# Fitting an antibody to a DUF1878 family protein

An isoleucine sits in a loop between two helices of our target, a DUF1878 family protein from Bacillaceae. What should an antibody Fv offer such a surface?

Target: MEAIHKRLDKIEFHMRLLAKMKEEGEYPFYRMVIEQGLTEEELIEVYKLCAEVNKKMHEQVEEGLLSRSSLLTHFVGMLNIKLDPLSTIRAIQAQEKLYQELMETLLKVSPYR

Starting design: VH: QVQLQESGPGLVKPSETLSLTCTVSGFSVSSDWWHWVRQAPGKGLEWLGVIYSDGSADYNTPFTSRLTISVDTSKNQFSLKLSSVTAADTAVYYCARNYERAFDHWGQGTLVTVSS VL: EIVLTQSPDFQSVTPKEKVTITCRASQSVGLLLHWYQQKPDQSPKLLIKHISILESGIPSRFSGSGSGTDFTLTINSLEAEDAATYYCQQFNKLPITFGQGTKLEIK

Computed backbone of the complex, before any changes:
């Protein structure tokens, strides 16, 4: 690929622009994705996991059988190996309104409480 | 009902390649992560590597140059090849299923002896 | 690499007594600490996953506890069938590591 170094230069420039974007706290999860080198497919799979566990949480609430530890066990056990579970939960909580309630629920479980 | 069964030669000559296959039944090999673990006679458990559902793998540091783990989805199997074996590679070899990062199902194990 | 150190290496125990096995990690393993039982000439069997969650079919006399780097497997009333070697395992970080094992024998 004759243009590989040019594509990399462009990507690096865009990454520098993204790093200059406002306040680190606006996109803490995307920062982790970048720093840990997740691919787009890996990021999609993390969001699929969030959706799966979120759905299970709401089903458990509807049935009156909420088990926070089972949700945390599944999330941590299925999470991409590149991502630290506690840091990821906090980062997604801060970035994704859709999963804010889920992440709050997971953070109520020892040892993360 | 998930079941795992290791198969392969029980005797391998030094410097040759150890080749084992784990046949999975009751579960799709493409749905989970799969591990190889070995245990030298009278010794503890040693993790060798994992193959992920996307076909990529990670290996324990001492084995990165000699070990290959692969999957055959058409046969519902995953395999181990360990090259350039020595007597130190004599062990019982186990395959195991990963669920939530725990090994909830194990094969019965197969002894592989490395001897001239 | 996270080193897991079990204590004791070996214990001879009278039936119906309480047994405690410890596992200390060289760095934090979060929730990702598991316990396996291995009887002679058998495969390891998952007892407890994620520190304290009993696997289906495991007797309630088994329990797990701990956090961070210090973990404990407890057998509250030892049965003869519990004579085995016990391993802790972490999967918080690669490479996956096991403790050296603790062998329990019945007096």
């Amino acid at each position: 690929m004759e243009a590989i170094h040019k594509r990399l230069d462009k990507i690096e420039f865009h990454m520098r622009l993204l790093a200059k974007m406002k306040e680190e706290g606006e996109y803490p999860f995307y920062r982790m994705v970048i720093e840990q080198g997740l691919t787009e497919e890996e990021l999609i799979e993390v969001y699929k996991l969030c959706a799966e566990v979120n759905k299970k949480m709401h089903e458990q609430v509807e049935e009156g059988l909420l088990s926070r530890s089972s949700l945390l066990t599944h999330f941590v056990g299925m999470l991409n190996i590149k991502l630290d579970p506690l840091s990821t939960i906090r980062a997604i909580q801060a970035q994704e309104k859709l999963y804010q309630e889920l992440m709050e629920t997971l953070l109520k479980v020892s040892p993360y409480r | 009902q998930v079941q795992l069964q290791e198969s392969g030669p029980g005797l391998v000559k030094p410097s040759e390649t150890l080749s084992l296959t784990c046949t999975v039944s009751g579960f799709s090999v493409s749905s989970d992560w799969w591990h190889w673990v070995r245990q030298a006679p009278g010794k503890g458990l040693e993790w060798l590597g994992v193959i992920y559902s996307d076909g990529s793998a990670d290996y324990n540091t001492p084995f990165t140059s000699r070990l290959t783990i692969s999957v055959d989805t058409s046969k519902n199997q995953f395999s181990l090849k360990l090259s350039s074996v020595t007597a130190a590679d004599t062990a019982v070899y186990y395959c195991a299923r990963n669920y939530e990062r725990a090994f909830d199902h194990w094969g019965q194990g197969t002894l592989v002896t490395v001897s001239s | 690499e996270i080193v897991l150190t079990q204590s004791p290496d070996f214990q001879s125990v009278t039936p119906k007594e309480k047994v405690t096995i410890t596992c200390r990690a060289s760095q934090s393993v979060g929730l990702l600490l598991h316990w396996y039982q291995q009887k002679p000439d058998q495969s390891p069997k998952l007892l407890i996953k994620h520190i304290s969650i009993l696997e289906s079919g495991i007797p309630s006399r088994f329990s797990g506890s701990g956090s961070g780097t210090d973990f404990t497997l407890t057998i509250n009333s030892l049965e003869a069938e519990d004579a085995a070697t016990y391993y802790c395992q972490q999967f918080n970080k690669l490479p996956i590591t096991f403790g050296q094992g603790t062998k329990l024998e019945i007096k």

All structures and outcomes here come from comparing computed interfaces, not from measurement. HC and LC mark the antibody's heavy and light chains, and unprefixed residues are the target's. Numbering runs sequentially along each chain.

## HC Y99R

The starting design, our first baseline, cannot be placed reliably, so the contacts of HC Y99 in CDR-H3 are unknown. Give me a call on arginine: keep, cut, or indifferent?

Result: Cut; predicted binding worsens. The pose remains uncertain and offers no explanation.

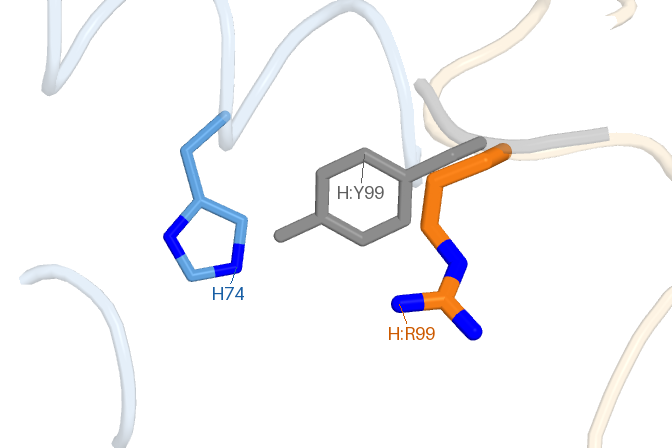
HC Y99R near H74, with the old side chain gray, the new one orange and the target blue. Throughout, dashed lines are the polar contacts of just the one model drawn; the discussion ignores those that don't recur across predictions.

## HC Y52Q

HC Y52 lies in CDR-H2, its contacts equally unknown. How does glutamine compare with the baseline?

Result: It probably outperforms it. A credible pose emerges, with HC Q52 grazing E42, too faint a contact to explain the gain. This variant becomes the baseline.

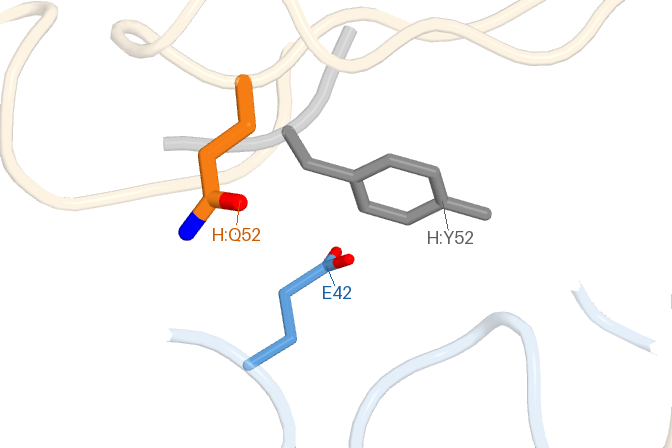
HC Y52Q beside E42, with the old binder laid onto the new pose.

## HC R101W and LC L31M

HC R101 in CDR-H3 hydrogen-bonds to the backbone of V76, L79, N80 and L83 and rests against G77, I81 and P85. LC L31 in CDR-L1 contacts L72 and P111. What is the effect of mutating both?

Result: Negative, and strongly so in the prediction. The pose becomes unreliable. Losing the arginine's bonds is a plausible cause, but neither mutation is isolated.

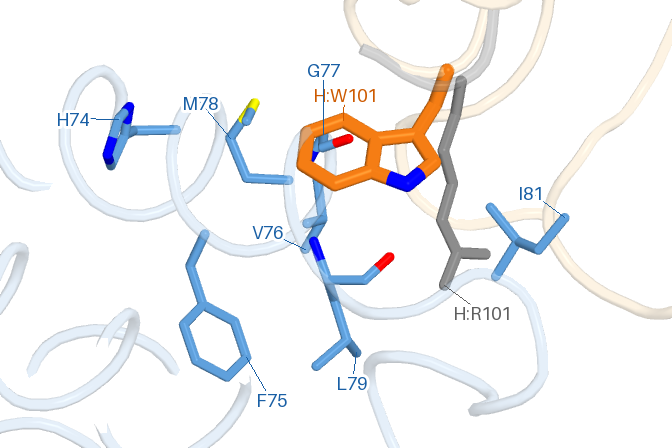
HC R101W near V76, G77, L79 and I81, with the variant laid onto the earlier pose.

## HC E100S, LC G30F and LC N92W

HC E100 in CDR-H3 lies against G77, LC G30 in CDR-L1 brushes P111 and Y112, and LC N92 in CDR-L3 hydrogen-bonds to D84. Suppose all three mutations are present. Would this be a poorer binder?

Result: Yes, a far poorer one is predicted. With no trustworthy pose, we cannot divide the blame.

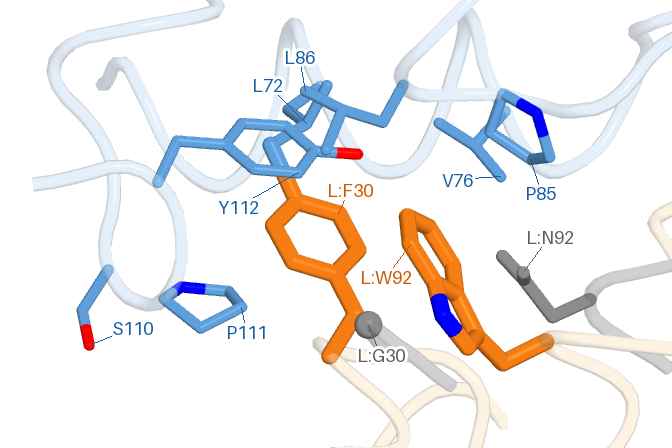
LC N92W and LC G30F with L72, V76, P85 and Y112.

## HC W33N

HC W33 in CDR-H1 presses against I81. Your call on the smaller, polar asparagine: keep, cut, or indifferent?

Result: Indifferent; predicted binding is about flat, and the baseline stays. HC N33 only skims I81, but HC Q52 now packs there and hydrogen-bonds to E42, perhaps compensating.

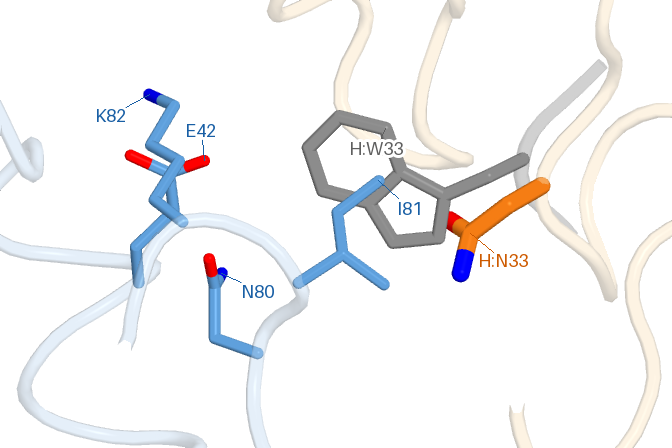
HC W33N with E42, N80, I81 and K82.

## HC R101Y

Now HC R101, bonded to the backbone in and beside the target's loop, changes alone. How does tyrosine measure up?

Result: It probably falls far below the baseline, and no dependable pose remains. Arginine can donate hydrogen bonds to several carbonyls at once, which a tyrosine hydroxyl presumably cannot replace.

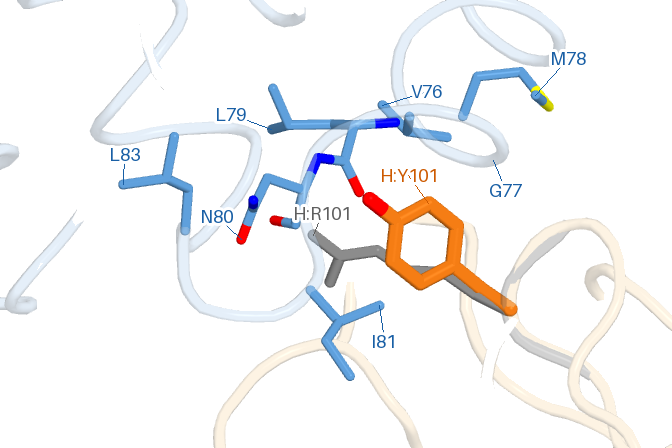
HC R101Y near V76, L79, N80 and L83, with the variant laid onto the earlier pose.

## LC G30D

LC G30 has no side chain and scarcely reaches P111 and Y112. What does aspartate do to binding?

Result: Negative, by prediction, although LC D30 packs against Y112 and hydrogen-bonds to it. Drawing a charge out of water into largely nonpolar surroundings may cost more than the bond repays.

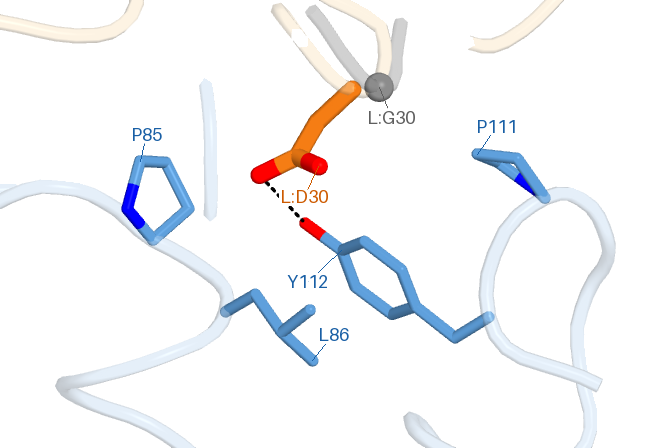
LC G30D with P85, L86, P111 and Y112.

## HC E100Y

HC E100 contacts only G77. Suppose tyrosine stands there. Would binding be poorer?

Result: No, it is predicted to be better, and the mutation joins the baseline. HC Y100 lies along T73, H74, G77 and M78 and hydrogen-bonds to H74. Glycine leaves an open patch on the helix, which the ring likely covers well.

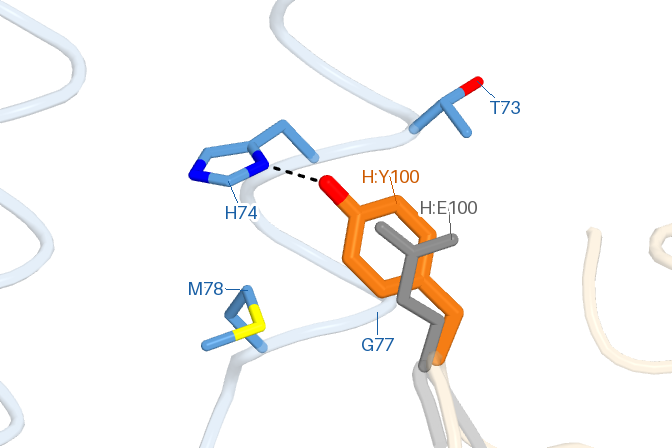
HC E100Y with T73, H74, G77 and M78.

## LC L31W

In this baseline, LC L31 sits against P111 and Y112. Give me a call on tryptophan: keep, cut, or indifferent?

Result: Cut; predicted binding worsens sharply, and the placement becomes uncertain. The double ring may be too bulky for this spot.

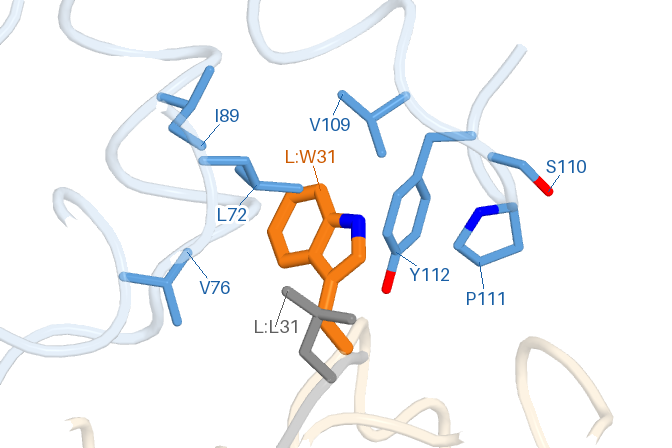
LC L31W with L72, V76, P111 and Y112.

## HC R101L and LC L31I

HC R101 currently bonds to the backbone of L79, N80 and L83 and touches G77, I81 and P85, while LC L31 meets P111 and Y112. How does this pair of mutations compare with the baseline?

Result: It probably underperforms by a wide margin, with no reliable pose. Leucine's side chain cannot hydrogen-bond, making it the likelier culprit, though the pair cannot prove that.

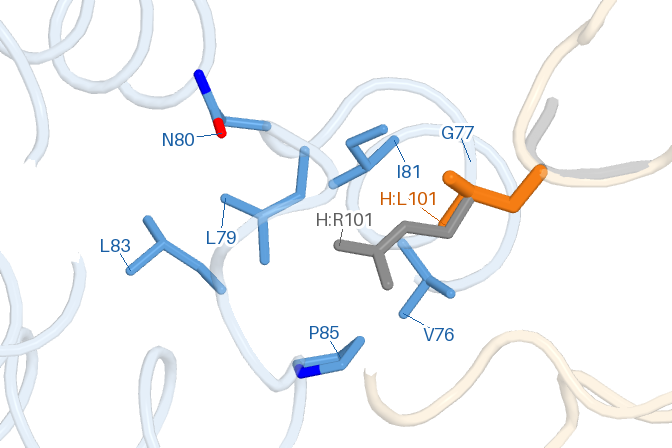
HC R101L near L79, N80 and L83, with the variant laid onto the earlier pose.

## HC W33N and LC G30F

HC W33 still leans on I81, and LC G30 just grazes P111 and Y112. What is the effect of these mutations together?

Result: Positive, as computed, and both carry forward. LC F30 nestles among L72, V76, P85, L86, I89 and Y112, and LC L31 gains V76. HC N33 hardly reaches I81, and HC R101 loses its packing there. Filling the hydrophobic patch plausibly drives the gain, since HC W33N alone is neutral, albeit on an earlier baseline.

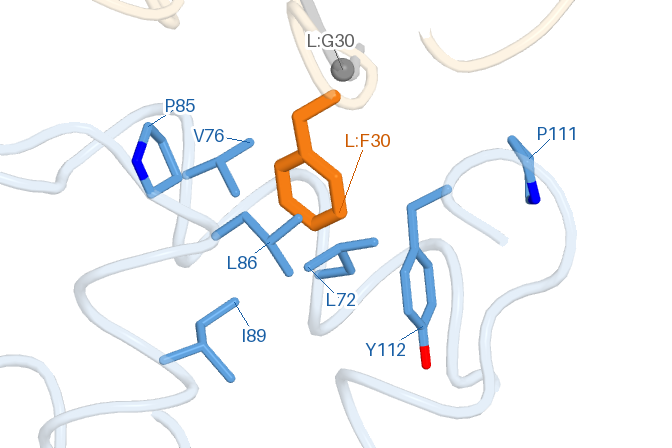
LC G30F with L72, V76, P85, L86, I89 and Y112.

## HC D54S, HC N98Q and LC L31I

HC D54 in CDR-H2 brushes K6, HC N98 in CDR-H3 brushes I81, and LC L31 packs against L72 and V76. Suppose we make all three mutations. Would the binder be poorer?

Result: No, a better one is predicted, and it becomes the baseline. HC S54 hydrogen-bonds to E42, while HC Q98 and LC I31 retain their predecessors' contacts. HC R101 gains packing with G77, and LC H50 with T73. A neutral hydroxyl may suit the acidic E42 better than aspartate does, but the credit belongs to the set.

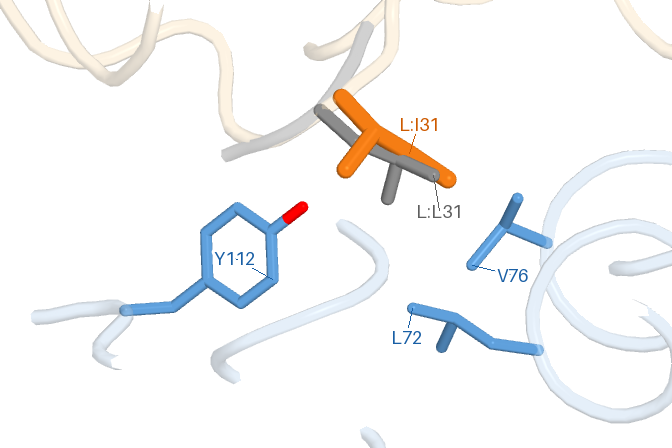
LC L31I with L72, V76 and Y112.

## HC Y100E

HC Y100 covers T73, H74, G77 and M78 and bonds to H74. Your call on restoring glutamate: keep, cut, or indifferent?

Result: Cut; modelled binding worsens. HC E100 makes only glancing contact with G77, supporting the idea that this helix favors a broad ring.

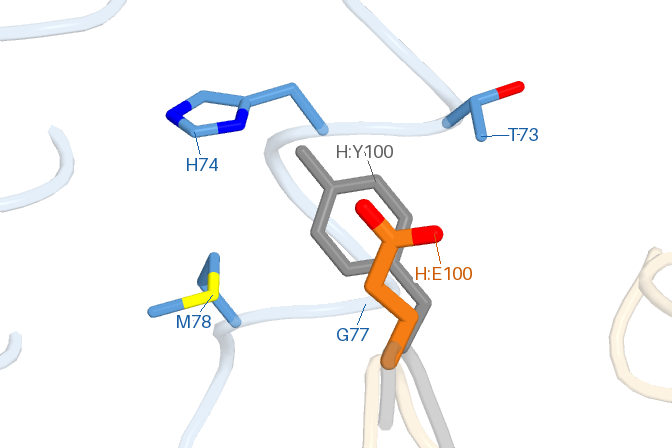
HC Y100E with T73, H74, G77 and M78.

## HC N33F

HC N33 lies at the edge of contact with I81. How would you rate phenylalanine against the baseline?

Result: It probably underperforms badly. HC F33 packs against I81, while HC Q52 trades its own packing there for a hydrogen bond to E42. These contacts do not explain so large a loss, especially as earlier baselines tolerate the bigger tryptophan.

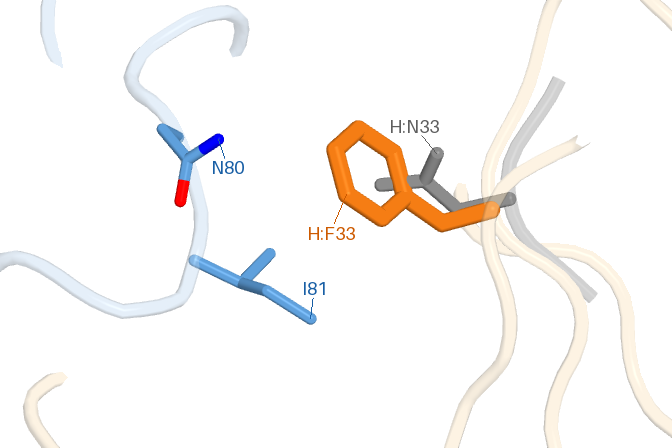
HC N33F with N80 and I81.

## HC S56T, HC R101Q and LC N92Q

HC S56 in CDR-H2 hydrogen-bonds to E42 and K82, and LC N92 to D84. HC R101 holds the backbone of V76, L79, N80 and L83 and touches G77 and P85. What is this variant's effect?

Result: Negative, with a large predicted loss. HC T56 merely grazes its partners. HC Q101 packs against G77 and bonds backbone to backbone with it, but of the old hydrogen bonds retains only that to L79. LC Q92 still bonds to D84, and LC F30 gains P111. The lost heavy-chain bonds likely matter, in unknown shares.

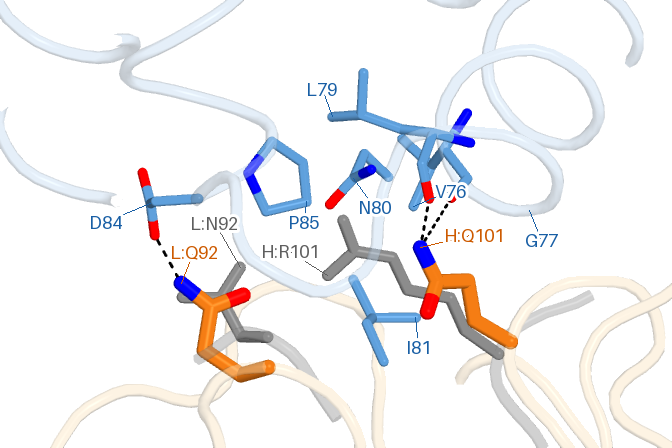
HC R101Q and LC N92Q with G77, L79, N80 and D84.

## The resulting design

The best design is the variant that adds HC D54S, HC N98Q and LC L31I to HC Y52Q, HC E100Y, HC W33N and LC G30F. Its interface is confidently modelled, and it is predicted to bind far better than the start.

Final design: VH: QVQLQESGPGLVKPSETLSLTCTVSGFSVSSDNWHWVRQAPGKGLEWLGVIQSSGSADYNTPFTSRLTISVDTSKNQFSLKLSSVTAADTAVYYCARQYYRAFDHWGQGTLVTVSS VL: EIVLTQSPDFQSVTPKEKVTITCRASQSVFILLHWYQQKPDQSPKLLIKHISILESGIPSRFSGSGSGTDFTLTINSLEAEDAATYYCQQFNKLPITFGQGTKLEIK

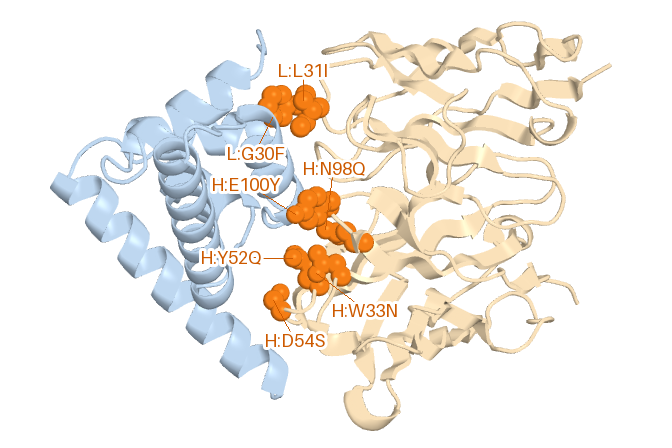
The final complex, with the target pale blue, the binder pale orange and mutated side chains as orange spheres.

So what does this target want? The predictions favor arginine at HC 101 for the backbone of V76, L79, N80 and L83, and tyrosine at HC 100 over G77. In combination with other mutations, they favor phenylalanine at LC 30 in the hydrophobic patch, with a medium aliphatic side chain at LC 31. Neutral polar residues supply further hydrogen bonds: HC Q52 to N80, HC S54 and HC S56 to E42, and LC N92 to D84. Our opening isoleucine, I81, is surrounded by HC V50, HC Q52, LC F91 and LC L94.

The predictions disfavor every tested variant that replaces HC R101, along with acidic residues at LC 30 or HC 100, arginine at HC 99, tryptophan at LC 31 and phenylalanine at HC 33.